Researcher: A proline lodged in a strand, where prolines are uncommon, marks the site on this target, a phage protein.

The target sequence is: MRDKRIHSELLYDIIGKHIQEEENITPYIEAIYVDMMNIIVVEYTFYNENGTRMLGQYPIGEVI

The starting antibody Fv is: VH: QVQLQESGAGLVKPSETLSLTCGVAGGSSTRAYRSWIRQPPGKGLEWIGEIVHDELTKYNPSLKSRVTISVDTSKSQFSLKLSSVTAADTAVYYCARRPIITHSEDDGTYWGQGTLVTVSS VL: DIQMTQSPSILSASVGDRVTITCRASQSISKFLAWYQQKPGKAPTLVIYDATNLASGVPSRFSGTESGTEFTLTISSLQPDDFATYYCQQQYFYPRTFGQGTKLEIK

Modeller: HC and LC denote the binder's heavy and light chains, each numbered sequentially rather than by an antibody scheme. All structures and outcomes here are computed predictions, untested by experiment. Each variant is compared with the baseline, the best design up to that point.

Researcher: Does HC Y33H, in CDR-H1, impair binding?

Modeller: The starting design has no reliable modelled pose, so the tyrosine's partners are unknown. Yes, predicted binding is impaired. The histidine variant cannot be placed either, so no contact explains the loss.

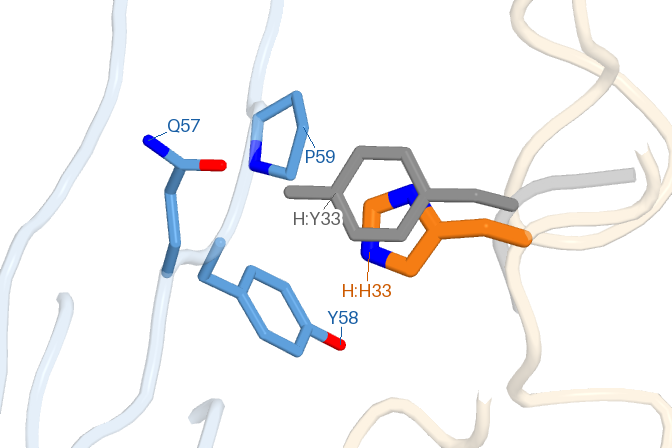
HC Y33H is shown by target Q57, Y58 and P59, with the old side chain gray, the new one orange and target residues blue. Throughout, dashed lines are the polar contacts of just the one model drawn; the text follows the consensus of the predictions, so the two can differ.

Researcher: How would you classify the effect of HC L56I, in CDR-H2?

Modeller: Predicted binding is about unchanged. Isoleucine keeps leucine's size and hydrophobicity, and the pose stays uncertain.

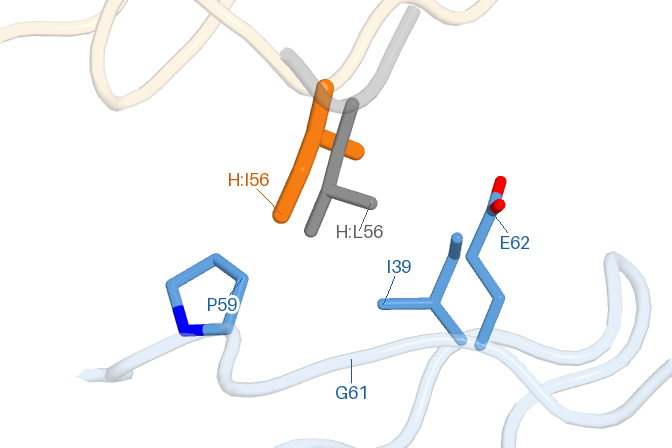
HC L56I is shown with target I39, P59, G61 and E62.

Researcher: Is HC Y33K with HC I101H in CDR-H3 and LC Y92P in CDR-L3 a gain or a loss?

Modeller: Seemingly a loss in predicted binding. The variant adds a charge and a backbone constraint, but without a settled pose or separate variants, no one substitution takes the blame.

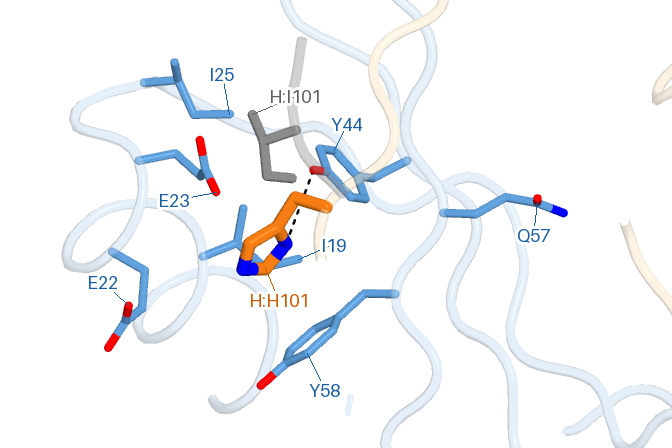
HC I101H is shown among target E22, E23, I25, Y44 and Y58.

Researcher: Could HC Y33V with LC Y92N and LC P95R weaken the interaction?

Modeller: Yes, it is expected to. The binder remains unplaced. Two aromatic rings go, along with a proline that may shape CDR-L3, and their effects cannot be separated.

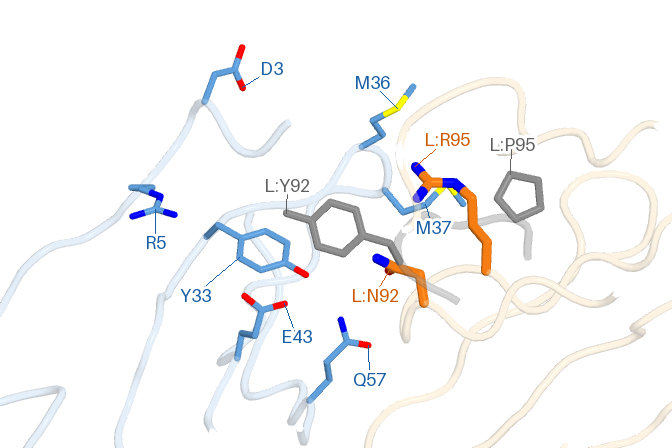
LC Y92N and LC P95R are shown with target R5, Y33, M36, M37 and E43.

Researcher: What verdict would you give HC I101L with LC F32N in CDR-L1 and LC D50K in CDR-L2?

Modeller: Unfavourable; computed binding goes down. No dependable pose shows whether the altered branching, lost ring or reversed charge matters.

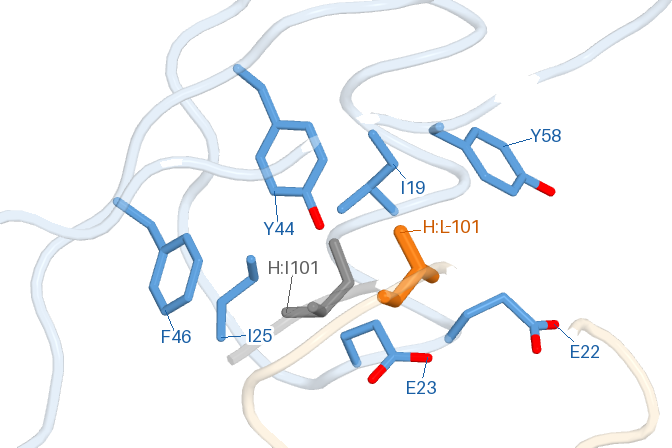
HC I101L is shown near target E22, E23, I25 and F46.

Researcher: Does HC I101L impair binding when paired instead with LC Y92F and LC F93W?

Modeller: Yes, modelled binding is impaired, although each residue stays aliphatic or aromatic as before. The geometry is again too uncertain to say why.

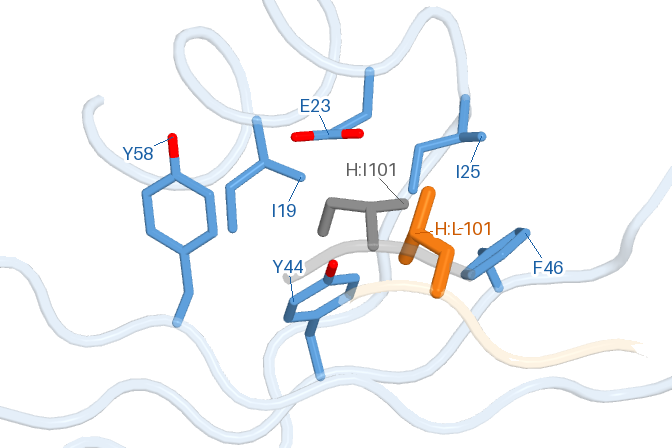
HC I101L is shown with target I19, E23, I25, Y44, F46 and Y58.

Researcher: Classify HC Y33T alone: is binding increased, decreased or unchanged?

Modeller: Essentially unchanged in the prediction, still without a clear pose. The ring at HC 33 seems dispensable in this baseline.

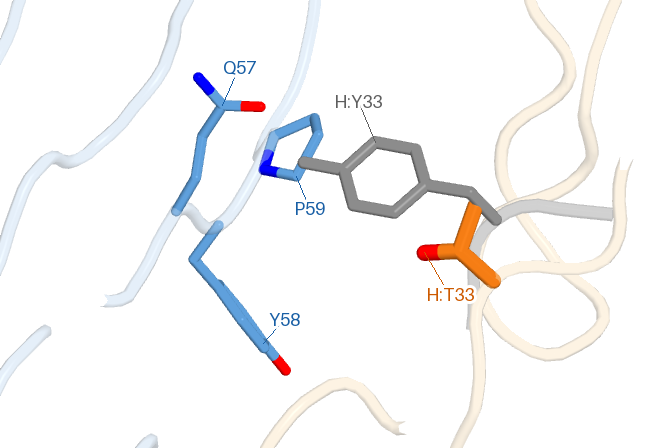
HC Y33T is shown beside target Q57, Y58 and P59.

Researcher: Is HC R31K in CDR-H1, with HC I101R and LC Y92L, a gain or a loss?

Modeller: A predicted loss. Lysine preserves the charge at HC 31 and arginine adds one to CDR-H3, but there are no trustworthy contacts to interpret.

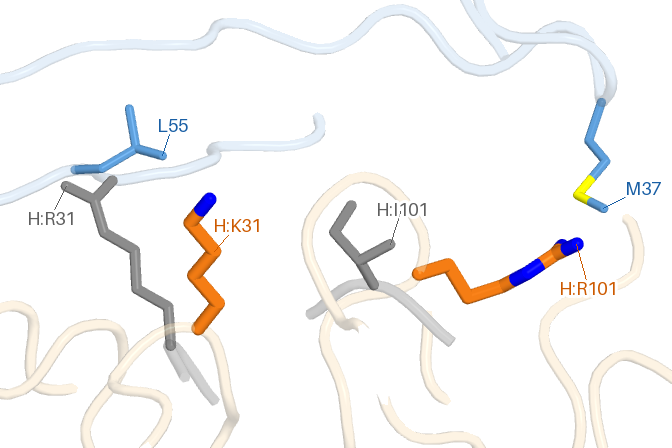
HC I101R and HC R31K are shown with target M37 and L55, the old binder laid onto the new pose.

Researcher: Could HC L56Y weaken the interaction?

Modeller: Yes, the prediction is weaker binding. Since isoleucine is tolerated here, the larger ring may fit poorly, though no firm pose supports that inference.

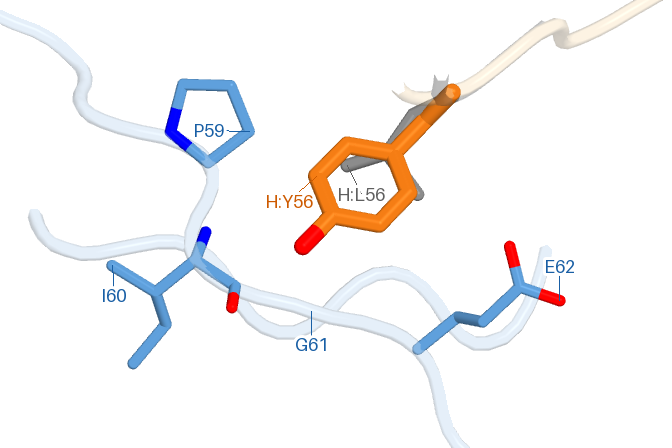
HC L56Y is shown with target P59, I60, G61 and E62.

Researcher: What is the verdict on LC Y92I alone?

Modeller: Unfavourable; predicted binding goes down, with the pose unresolved. Every variant replacing this tyrosine fares worse, and this one isolates the position, suggesting that the tyrosine contributes.

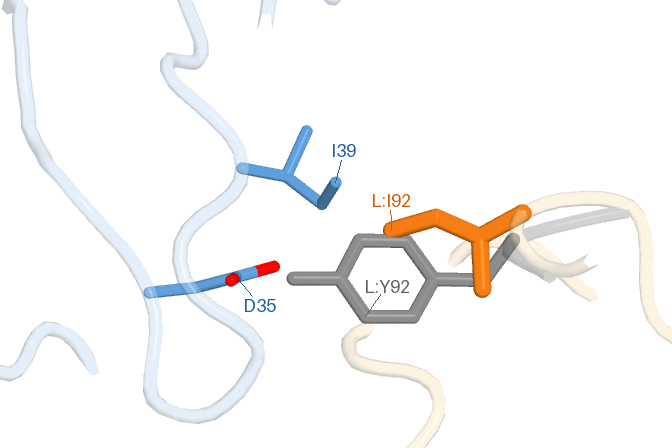
LC Y92I is shown with target D35 and I39, the old binder laid onto the new pose.

Researcher: Does HC I101V impair binding?

Modeller: The isoleucine has no assignable partners, since the baseline is still the starting design. No, predicted binding improves greatly. The binder now takes a well-defined pose, with HC V101 against target E23, I25 and F46. Valine keeps the beta branch but is one carbon smaller, so I infer a snug hydrophobic space. The losses with leucine, histidine and arginine fit that idea, although each comes with other substitutions. This variant becomes the baseline.

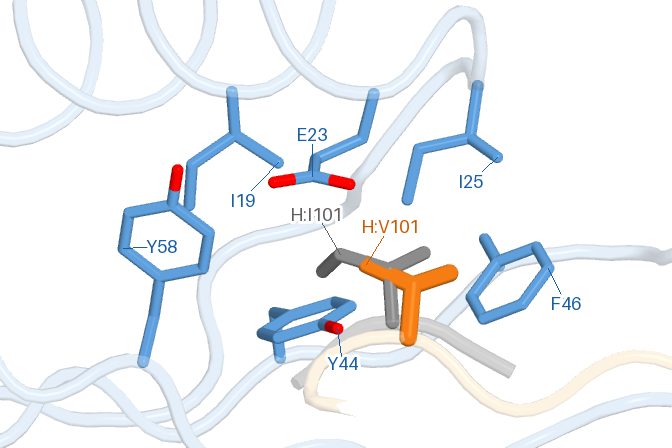
HC I101V is shown among target I19, E23, I25, Y44, F46 and Y58.

Researcher: How would you classify LC F32Y?

Modeller: The phenylalanine lies along target strand residues L55, G56 and Q57. Predicted binding is sharply decreased, and the defined pose is lost. The added hydroxyl may have no room there, or may be buried without a hydrogen-bond partner. LC F32 stays.

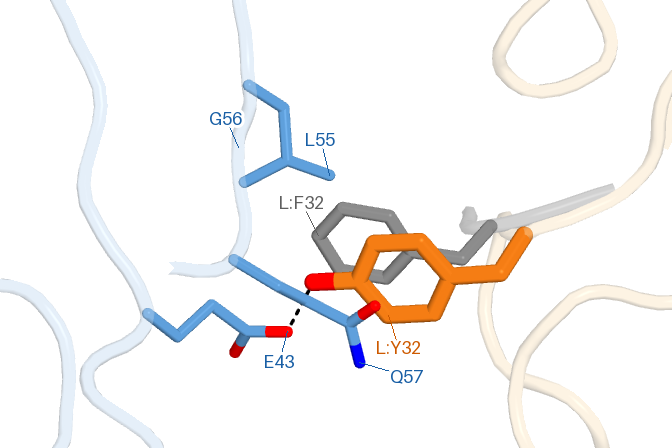
LC F32Y is shown with target E43, L55, G56 and Q57.

Researcher: Is HC T102V, in CDR-H3, a gain or a loss?

Modeller: The threonine only grazes target F46, M54 and L55. Seemingly neither; the prediction is a wash. Valine rests against target M54, but that contact is probably too peripheral to matter, and the baseline keeps threonine.

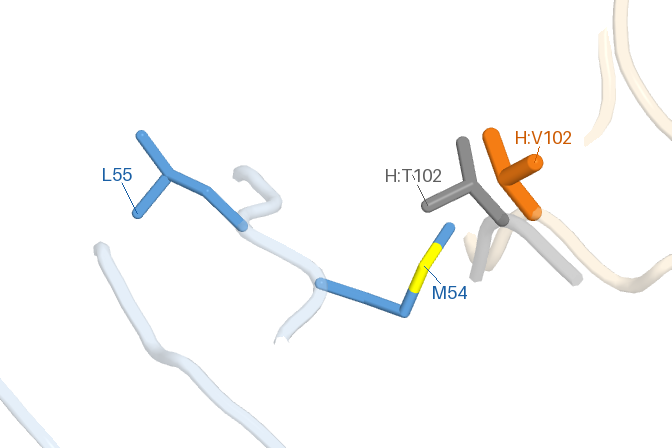
HC T102V is shown beside target M54 and L55.

Researcher: Could HC K58I, in CDR-H2, weaken the interaction?

Modeller: The lysine forms a salt bridge with target E62, hydrogen-bonds to the target M37 backbone and leans on target M37 and I39. Weakening is unlikely; modelled binding is far stronger. Isoleucine keeps only the contact with target I39. Elsewhere, LC I2 now meets target M36, and LC Y94 gains packing and a backbone hydrogen bond with target D35. A branched hydrophobic residue may suit this patch better than a flexible, charged one, and may let the light chain settle closer. HC I58 joins the baseline.

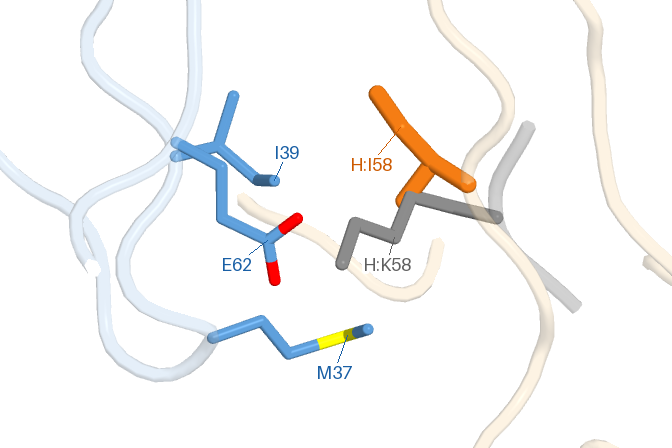
HC K58I is shown with target M37, I39 and E62.

Researcher: What verdict would you give HC I58V?

Modeller: The isoleucine sits against target I39. Neutral; predicted binding is about flat. Valine reaches the same residue, which may be what this position needs. LC I2 loses target M36, LC Y92 loses its packing with target Y33, and LC Y94 loses its backbone bond to target D35, so those contacts appear not to be decisive. Isoleucine stays.

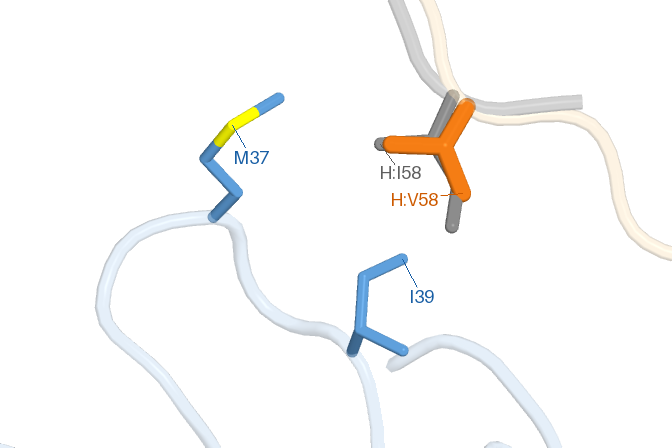
HC I58V is shown beside target M37 and I39.

Researcher: Does the framework substitution LC Y49V impair binding?

Modeller: The tyrosine just brushes target M54. No; computed binding is left intact. Valine has no lasting target contact, LC Y92 loses its packing with target Y33, and LC Y94 loses its packing and backbone bond with target D35. The ring at LC 49 seems to contribute little, but with no gain the baseline stands.

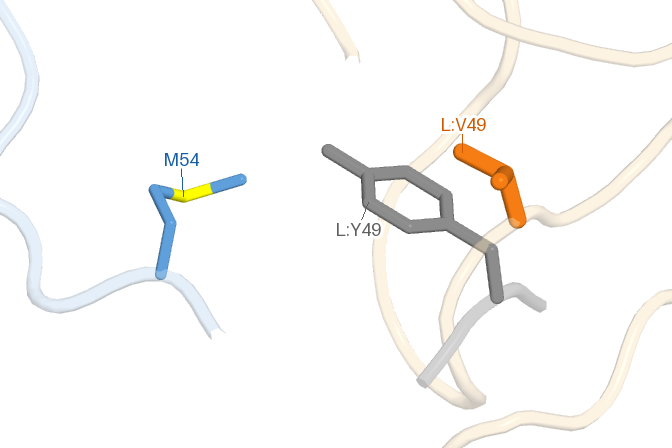
LC Y49V is shown near target M54.

Researcher: Classify HC Y33F, HC H53Y and HC T102A together.

Modeller: HC Y33 hydrogen-bonds to the side chain and backbone of target Q57 and touches target P59. HC H53, in CDR-H2, lies against target Y58 and hydrogen-bonds to the target P59 backbone. HC T102 skims target F46 and M54. Predicted binding is increased, and all three substitutions enter the baseline.

HC F33 gives up the hydrogen bonds and packs against target Q57 and P59. HC Y53 keeps the histidine's contacts and adds packing against that proline. HC A102 remains marginal, and LC K31 loses contact with target L55. Aromatic rings often pair well with proline, which may explain the gain, but no single substitution can be credited.

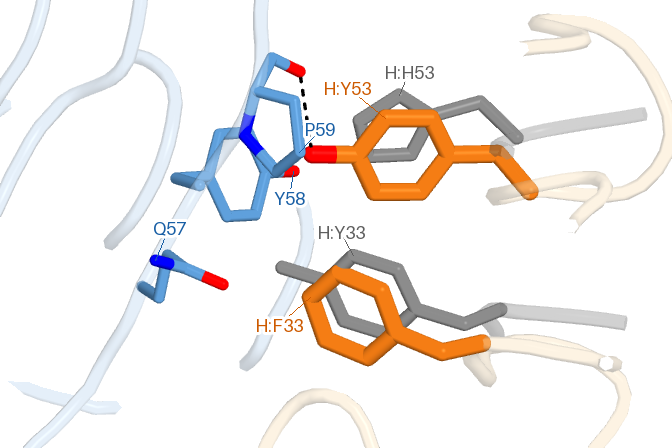
HC Y33F and HC H53Y are shown with target Q57, Y58 and P59.

Researcher: Is the reversal HC A102T a gain or a loss?

Modeller: The alanine makes only glancing contact with target F46 and M54. Seemingly neither; predicted binding holds level. Threonine grazes those residues and target L55. The preceding gain therefore probably comes from HC F33, HC Y53 or both. Alanine stays.

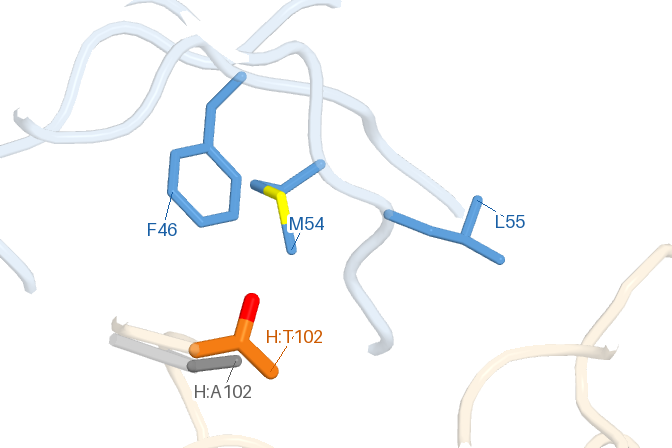
HC A102T is shown with target F46, M54 and L55.

Researcher: Which design is best overall?

Modeller: The one carrying HC Y33F, H53Y, K58I, I101V and T102A, with the light chain unchanged. It is predicted to bind far better than the start.

Its sequence is: VH: QVQLQESGAGLVKPSETLSLTCGVAGGSSTRAFRSWIRQPPGKGLEWIGEIVYDELTIYNPSLKSRVTISVDTSKSQFSLKLSSVTAADTAVYYCARRPIVAHSEDDGTYWGQGTLVTVSS VL: DIQMTQSPSILSASVGDRVTITCRASQSISKFLAWYQQKPGKAPTLVIYDATNLASGVPSRFSGTESGTEFTLTISSLQPDDFATYYCQQQYFYPRTFGQGTKLEIK

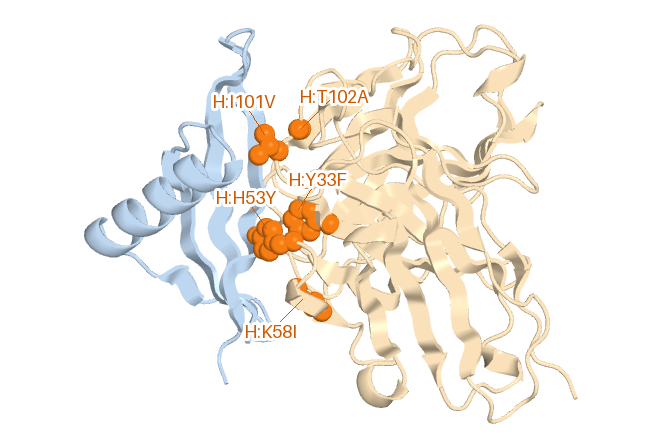
The whole final complex is shown with the target pale blue, the binder pale orange and side chains that differ from the start as orange spheres.

Researcher: What does this target want from a binder?

Modeller: The predictions favor valine at HC 101, against target E23, I25 and F46, and isoleucine or valine at HC 58, against target I39. Around target P59 they favor the aromatic pair HC F33 and HC Y53, with an aliphatic residue at HC 56. They also favor keeping LC F32 over target L55 to Q57, and LC Y92, which hydrogen-bonds to target R5 and E43.

In the modelled complex, HC R31 forms salt bridges with target E22 and E23, HC R98 and LC R96 hydrogen-bond to target Q57, and LC F93 to P95 cover target D35 to M37, though no variant isolates these residues. HC 102 and LC 49 tolerate the substitutions tried. The predictions argue against anything bulkier than valine at HC 101, lysine at HC 58 despite its salt bridge, and tyrosine at LC 32 or, less certainly, at HC 56.